The target was an ABM domain-containing protein from Pseudomonadota.

Target sequence: MNIKKPISLLAAASLSFAANAQVVLINPFTVPEGHVEETLVFWETARDFLQEEDGYVSTNLHKALSEGATFEFINVAIWESEDSFKKATGNMQAYFKENGIRAPEGVKNDPALYQVIRN

Starting nanobody, numbered sequentially: QVQLQESGGGLVQPGGSLRLSCAASGFTDNTITMSWVRQAPGEGREWVSFILVSTDSTYYADSVKGRFTIARDNVKNTLYLLMDSLKSDDTAVYYCAKAVKGRGKKPETYWGQGTQVTVSS

Predicted complex (target, then binder):
């Protein structure tokens, strides 16, 4: 059973605002023709690992609706902190190396952390 | 304790076929992948195929794509590798591997003892 603390969208007077500072991972993918299914398997492998790491909140993989869009997929994930994201992705990268898990040939992604500055 | 035992290796001529089996016993519920990994003499390990347990999706290395098929039998708790159109470059010891990951825990990989596949004319 997965029991998680509720995500606080509001800071109470007794709560530190730093404790509510989540970060957003945005990771766009360029996918060569014929490699969509392999890319989905790669992404699912990463998701299965990362959802079991401390600090993971959520992730959603988005598919482009426009035929002219630069990126076939964009992953948007929420993490409790930059530190938890860095630790989790480091653990995942070590696991991928040990288990021979690599992105499909020609797939490009550009993950980076962001925060909300307007809403 | 997780135990993995491979079988089905042997000597085969180029163009031939083999089916490898991996019997699994004594393991936890937190399996992420089941894989076939090979190591040729004087070479590093090569991951040839895996099954992602959550979706049953399969992955193949480019060197074996179209020739090898991975499958599992959940009733027998057995992983298979069907190898067709074998080449001399496929000569290696083939290992079965199982990766597990619990919440907040380090991943662990369990290995079998390996089975020899030799492709020679």
């Amino acid at each position: 059973m997965n029991i998680k603390k509720p995500i606080s969208l509001l800071a109470a007077a007794s709560l530190s605002f730093a404790a509510n500072a989540q970060v957003v991972l945005i990771n766009p993918f360029t996918v060569p023709e014929g490699h969509v299914e392999e890319t989905l398997v790669f992404w699912e492998t990463a998701r299965d690992f990362l959802q079991e790491e401390d600090g993971y909140v959520s992730t959603n993989l988005h598919k482009a609706l426009s035929e002219g869009a630069t990126f076939e997929f964009i992953n948007v994930a929420i993490w409790e902190s930059e530190d938890s994201f860095k630790k989790a992705t480091g653990n995942m990268q070590a696991y991928f190396k040990e288990n021979g898990i690599r992105a499909p040939e020609g797939v490009k992604n550009d993950p980076a952390l962001y925060q909300v500055i307007r809403n | 304790q997780v135990q993995l035992q491979e079988s089905g290796g042997g000597l085969v001529q180029p163009g031939g076929s083999l089916r490898l089996s991996c019997a699994a016993s004594g393991f936890t519920d937190n399996t992420i992948t089941m894989s076939w990994v090979r190591q040729a003499p004087g070479e590093g390990r090569e991951w040839v195929s895996f099954i992602l347990v959550s979706t049953d999706s399969t992955y193949y290395a480019d060197s074996v794509k179209g020739r090898f098929t991975i499958a599992r039998d959940n009733v027998k708790n057995t992983l298979y590798l069907l190898m067709d159109s074998l080449k001399s470059d496929d000569t290696a010891v083939y290992y079965c591997a199982k990766a597990v990951k619990g919440r907040g825990k380090k991943p662990e990989t369990y290995w079998g003892q390996g089975t020899q596949v030799t492709v020679s004319s």

All structures and binding effects described here came from computation, not experiment.

## Candidate 1

Asparagine in place of Ile32 (CDR1), with valine in place of Gly104 (CDR3), scored far below the starting sequence. No reliable binding mode emerged. Ile32 had grazed target Asp48, Phe49 and Tyr95, while Gly104 had shared a backbone hydrogen bond with target Glu52, in a conformation valine may not adopt easily.

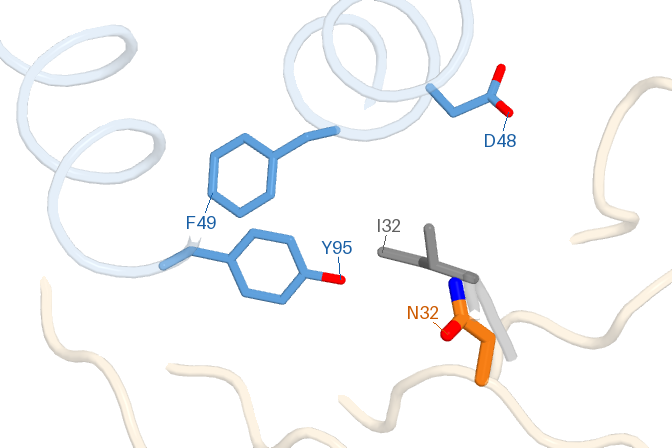
Asparagine (orange) is shown in place of Ile32 (gray), with target Asp48, Phe49 and Tyr95 in blue. The close-ups each come from a single predicted structure, whose polar contacts are dashed; a bond that most other predictions lack is treated as absent in the text.

## Candidate 2

In CDR3, leucine in place of Pro107 and proline in place of Thr109 were predicted to be very harmful. Pro107 had rested against target Phe49 and Tyr95, and Thr109 had brushed target Asn99. Moving the proline may have reshaped the loop, but the modelled complex was too uncertain to tell.

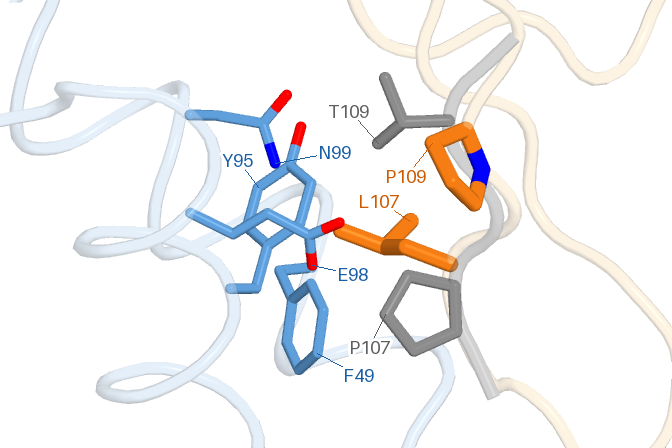
Leu107 and Pro109 are overlaid on the parent's pose beside target Phe49, Tyr95 and Asn99.

## Candidate 3

Lysine in place of Ser54 and histidine in place of Thr55, both in CDR2, gave a much poorer predicted binder that could not be confidently placed. Ser54 had hydrogen-bonded to target Asp48. Lysine offered a complementary charge, but perhaps needed more room than the site allowed.

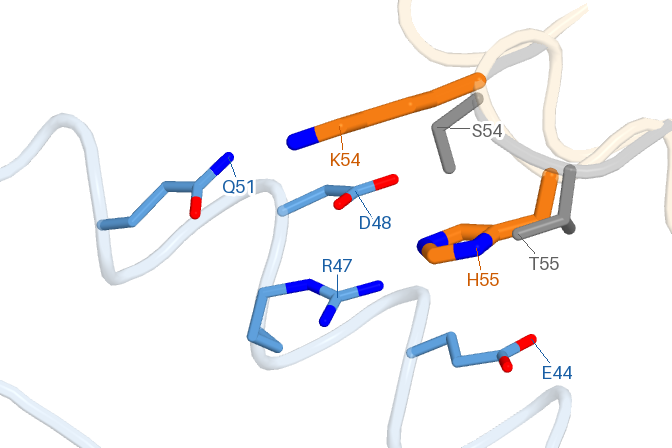
Lys54 and His55 are laid onto the parent's pose near target Glu44, Arg47 and Asp48.

## Candidate 4

Tyrosines in place of Ser54 and Thr55 scored far below the parent sequence, leaving no dependable pose. Tyrosine keeps a hydroxyl but holds it beyond a large ring, probably too far out to reproduce serine's bond to target Asp48.

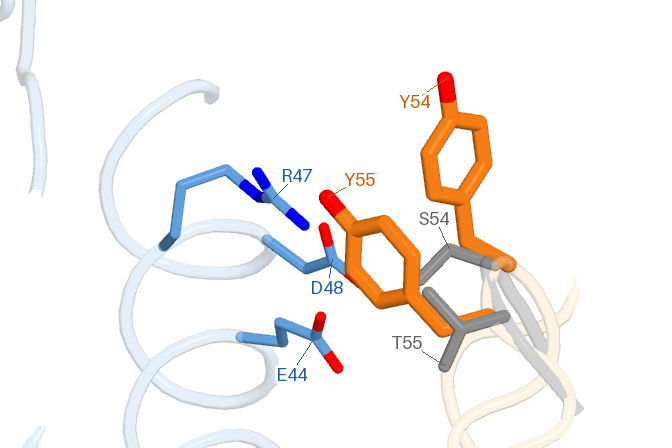
Tyr54 and Tyr55 are superimposed on the parent's pose beside target Glu44, Arg47 and Asp48.

## Candidate 5

With leucine in place of Phe50 (CDR2) and glutamate in place of Arg103 (CDR3), the nanobody was a far poorer predicted binder. Its placement became uncertain. Phe50 had contacted target Val41, and Arg103 had lain against target Glu52, so reduced packing and charge repulsion were both plausible causes.

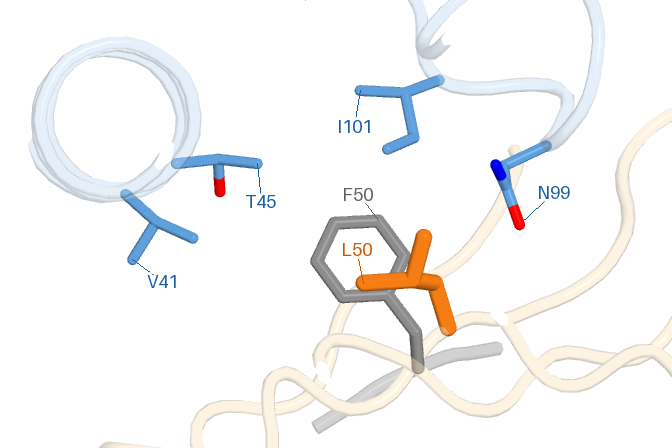
Leucine in place of Phe50 appears with target Val41, Thr45, Asn99 and Ile101.

## Candidate 6

Lysine in place of Arg103 and proline in place of Lys106, both in CDR3, were predicted to be helpful, and this became the parent sequence. Lys103 stayed against target Glu52 and added a hydrogen bond to the backbone of target Gln51. Position 106 made no lasting contact either way, though proline may have stiffened the loop. Binder Ile32 also settled onto target Tyr95. Neither change could be credited alone.

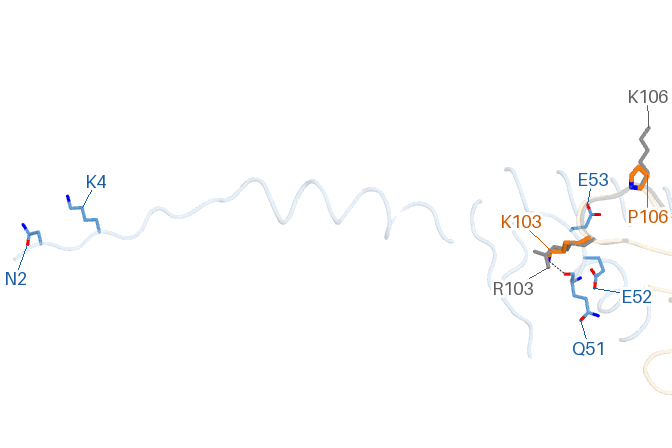
The changes to Lys103 and Pro106 are shown with target Gln51, Glu52 and Glu53.

## Candidate 7

This candidate put serine in place of Leu52, leucine in place of Tyr59, threonine in place of Gly102 and isoleucine in place of Thr109. It scored far below the parent sequence and yielded no credible complex. Of these CDR2 and CDR3 residues, only Leu52 had made substantial contact, with target Glu44 and Thr45, making its shortening one suspect.

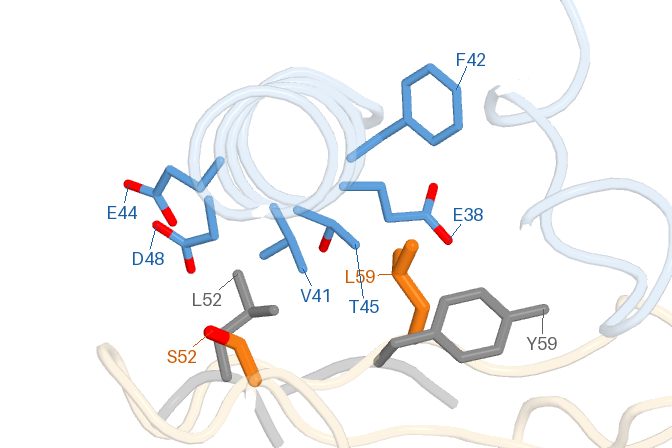
The changes to Ser52 and Leu59 appear with target Val41, Glu44 and Thr45.

## Candidate 8

Arginines in place of Thr55 and Tyr59 in CDR2 made a poorer predicted binder. Arg55 formed a salt bridge with target Glu44 but approached the like charge of target Arg47. Arg59 reached target Val41 and the backbone of target Arg102. Meanwhile, framework Trp47 lost its contact with target Glu98 and its hydrogen bond to target Asn99. The costs apparently outweighed the new contacts.

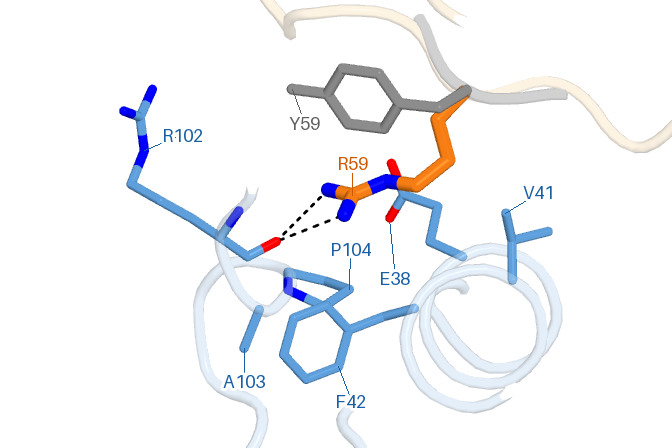
Arginine in place of Tyr59 is drawn with target Glu38, Val41 and Arg102.

## Candidate 9

Phenylalanine in place of Asp29 (CDR1) and arginine in place of Gly102 (CDR3) were predicted to be harmful. Their own contacts did not explain this: position 29 stayed off the interface, and position 102 still only skimmed target Glu52. Elsewhere, Ile32 lost its packing with target Tyr95, and Lys101 its hydrogen bond to the target's Glu52 backbone.

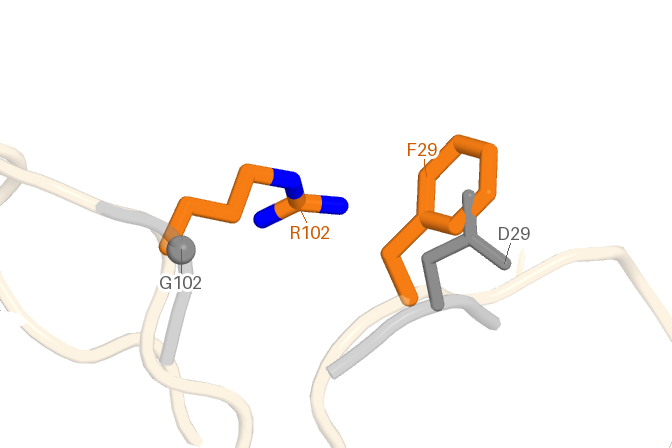
The changes to Phe29 and Arg102 are shown with no target residue near enough to draw.

## Candidate 10

Glycine in place of Thr33 (CDR1) and methionine in place of Lys101 (CDR3) scored far below the parent sequence. Gly33 gained a backbone hydrogen bond to target Tyr95. Met101 still touched target Phe49 and Glu52 but, being neutral, gave up the salt bridge to target Glu53. The nanobody also shifted, breaking the links from Ser57 to target Glu44 and from framework Lys65 to target Glu38.

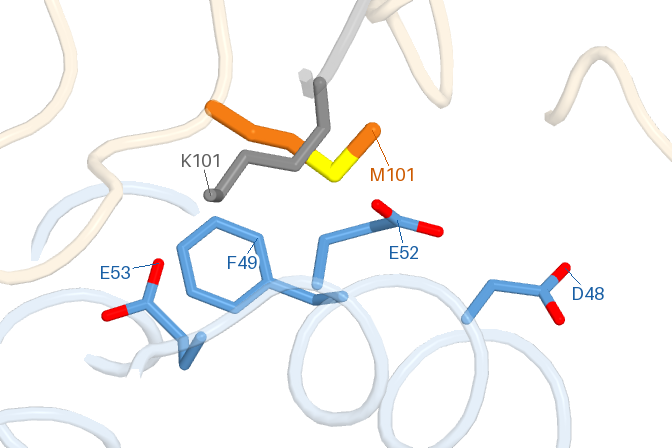
Methionine in place of Lys101 appears beside target Phe49, Glu52 and Glu53.

## Candidate 11

Leucine in place of Ile32 and isoleucine in place of Thr33 gave a better predicted binder, and both CDR1 changes were carried forward. Leu32 kept the contacts with target Asp48 and Tyr95 and added Phe49. Ile33 leaned on target Asn99, whereas threonine had only grazed target Tyr95. A closer nonpolar fit seemingly outweighed losing Trp47's contact with target Glu98 and Lys101's hydrogen bond to target Glu52.

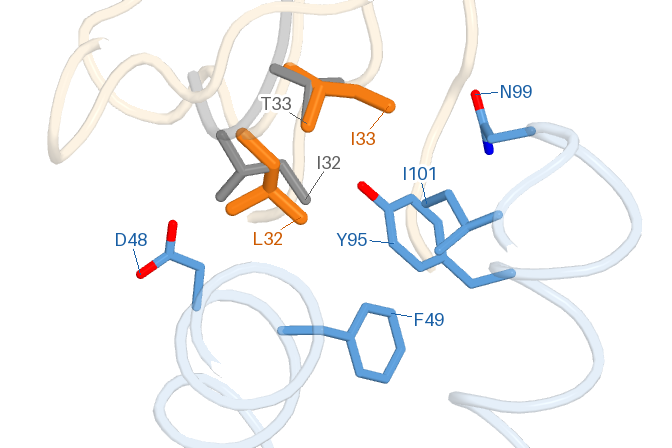
The changes to Leu32 and Ile33 are shown with target Phe49, Tyr95 and Asn99.

## Candidate 12

Phenylalanine in place of Leu32 and arginine in place of Leu52 were predicted to be very harmful. Phe32 retained leucine's partners and added target Thr45. Arg52 traded packing against target Glu44 for a salt bridge with target Asp48, but sat near target Arg47, which probably repelled it. Ile33 also lost target Asn99, and Lys103 its bond to target Gln51.

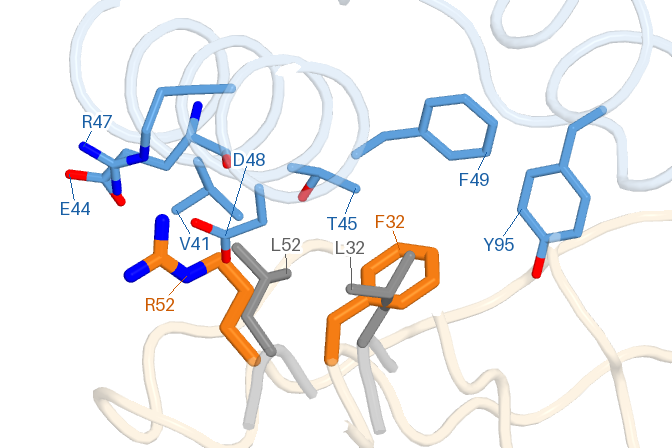
The changes to Phe32 and Arg52 appear among target Thr45, Arg47, Asp48 and Phe49.

## Candidate 13

A much poorer predicted binder resulted from valine in place of Leu32 and glutamine in place of Ser57 (CDR2). No trustworthy pose remained. Valine may have been too short to span target Asp48, Phe49 and Tyr95, or glutamine too long where serine had touched target Val41 and hydrogen-bonded to target Glu44.

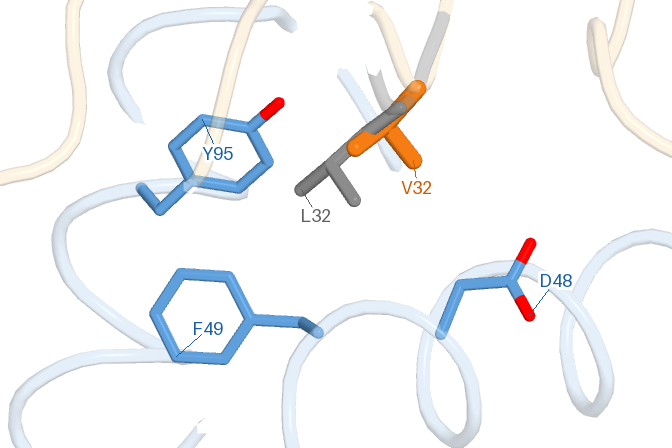
Valine in place of Leu32 is drawn with target Asp48, Phe49 and Tyr95.

## Candidate 14

Methionine in place of Phe50 and aspartate in place of Ser54 scored far below the parent sequence, with the binding mode unresolved. Methionine removed the ring that had met target Val41. Aspartate replaced a hydrogen-bond donor to target Asp48 with a negative charge, a likely mismatch.

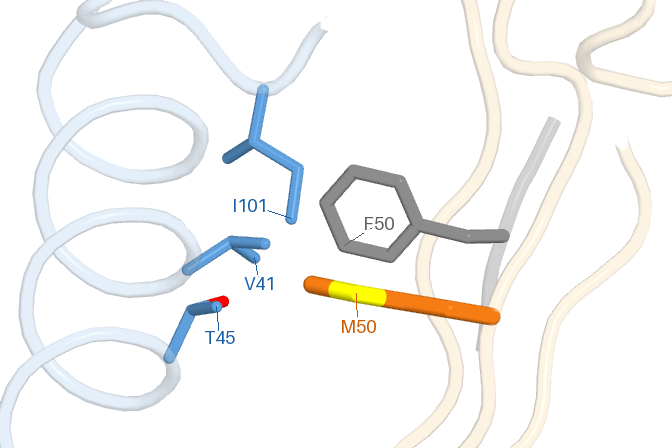
Methionine in place of Phe50 is shown near target Val41, Thr45 and Ile101.

## Candidate 15

Here the changes were isoleucine in place of Leu32, alanine in place of Ser57, methionine in place of Lys101 and arginine in place of Lys103. Together they were predicted to be very harmful. Ile32 kept the same partners, but Ala57 lost the hydrogen bond to target Glu44, and Met101 lost target Phe49 and Glu53. Arg103 exchanged the bond to target Gln51 for a salt bridge with target Glu52 and a backbone bond to target Glu53, while Gly104 lost its backbone pairing. The new bonds apparently could not compensate.

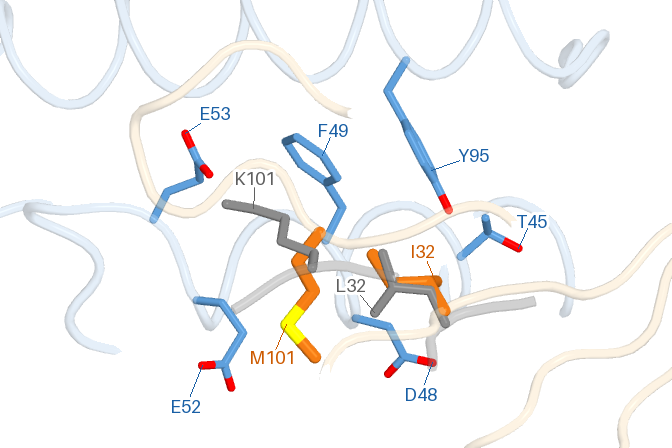
The changes to Ile32 and Met101 appear with target Phe49, Glu52, Glu53 and Tyr95.

## Candidate 16

Glutamine in place of Leu52 and glutamate in place of Ala99 (CDR3) produced a far poorer predicted binder, without a convincing pose. Leu52 had lain against target Glu44 and Ala99 against target Tyr95. Both changes put polar groups at nonpolar contacts, where shedding water would probably be costly.

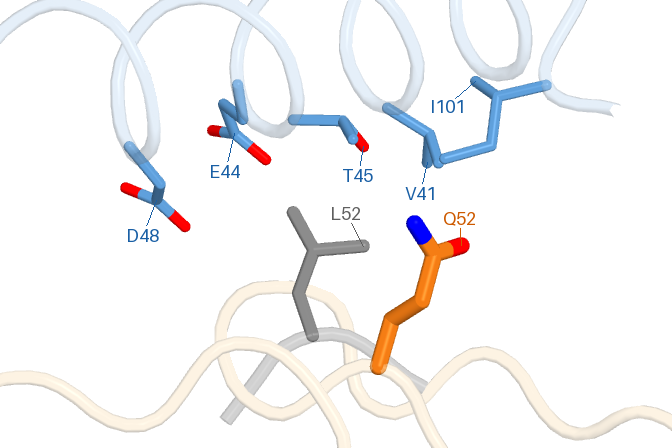
Glutamine in place of Leu52 is drawn beside target Val41, Glu44 and Thr45.

## Candidate 17

This candidate combined phenylalanine in place of Asp29, isoleucine in place of Leu52, glycine in place of Asp56 (CDR2) and arginine in place of Glu108 (CDR3). It scored above the parent sequence and replaced it.

Of the four, only Ile52 contacted the target steadily, covering its Val41 and Thr45 as well as Glu44. Ile33 gained target Ile101, Phe50 gained target Thr45 and Thr55 gained target Glu44, although Ser57 left target Val41. Removing three carboxylates may also have suited this acidic surface, but no change was tested alone.

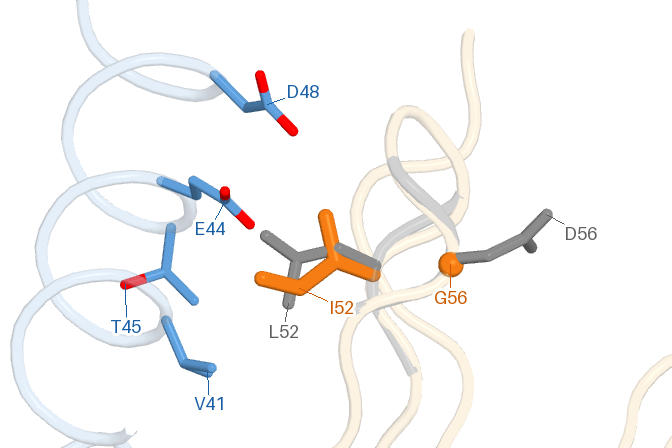
The changes to Ile52 and Gly56 are shown with target Val41, Glu44, Thr45 and Asp48.

## Candidate 18

Tryptophan in place of Leu32 and isoleucine in place of Pro107 were predicted to be very harmful, and the nanobody could not be positioned reliably. Both original residues had rested on target Phe49 and Tyr95, so larger replacements may have crowded that shared patch.

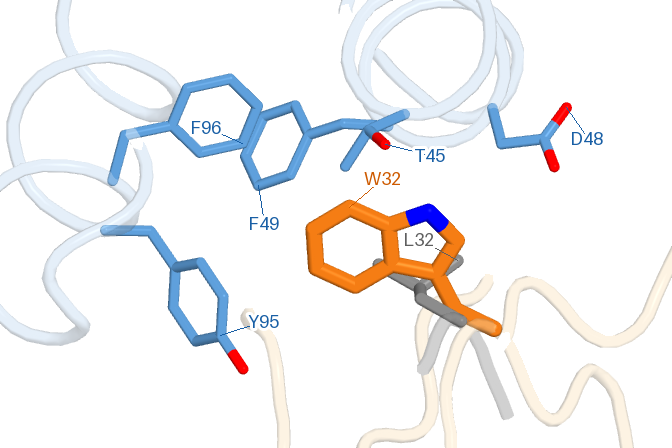
Tryptophan in place of Leu32 appears with target Asp48, Phe49, Tyr95 and Phe96.

## Candidate 19

With tryptophan in place of Lys101 and glutamine in place of Thr109, the design scored far below the parent sequence. No well-defined complex emerged. Tryptophan could not supply lysine's salt bridge to target Glu53, and glutamine may have overreached the hydrogen bond that Thr109 had by then formed with target Asn99.

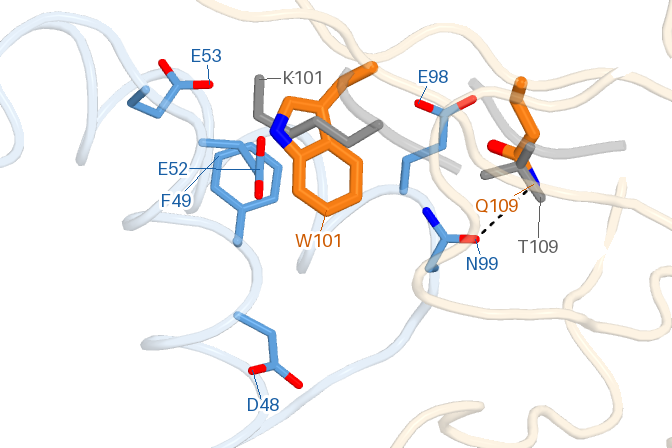
The changes to Trp101 and Gln109 are drawn with target Phe49, Glu53 and Asn99.

## What the predictions favored

Candidate 17 was the best overall, and a far better predicted binder than the start. It carried Phe29, Leu32, Ile33, Ile52, Gly56, Lys103, Pro106 and Arg108.

Final sequence: QVQLQESGGGLVQPGGSLRLSCAASGFTFNTLIMSWVRQAPGEGREWVSFIIVSTGSTYYADSVKGRFTIARDNVKNTLYLLMDSLKSDDTAVYYCAKAVKGKGKPPRTYWGQGTQVTVSS

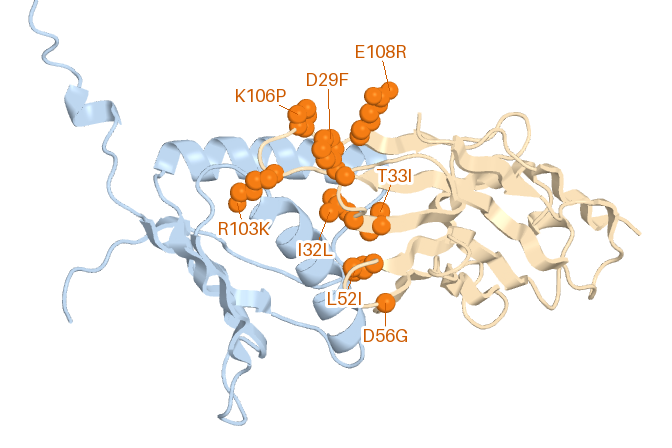
The final complex shows the target in pale blue and the nanobody in pale orange, with side chains changed from the start as orange spheres.

Because changes always came in groups, the preferences at single positions were inferences. The predictions favored compact nonpolar residues, Leu32, Ala99 and Pro107, on the target's Phe49 and Tyr95 patch. Phe50 and Ile52 covered target Val41 and Thr45, while Ile33 and Trp47 met the target's Asn99 to Ile101 stretch.

Around that core, they favored short hydroxyl side chains: Ser54 for target Asp48, Thr55 and Ser57 for target Glu44, and Thr109 for target Asn99. Lys65 and Lys101 paired with target Glu38 and Glu53 respectively, while Lys103 and Gly104 held the target backbone at Gln51 and Glu52.

They disfavored designs with polar residues at binder position 52, bulky or charged ones at 54, aromatics at 32, or replacements for Lys101 or Pro107. Although the site was acidic, candidates that put arginine near target Arg47 were poorer predicted binders even with a new salt bridge.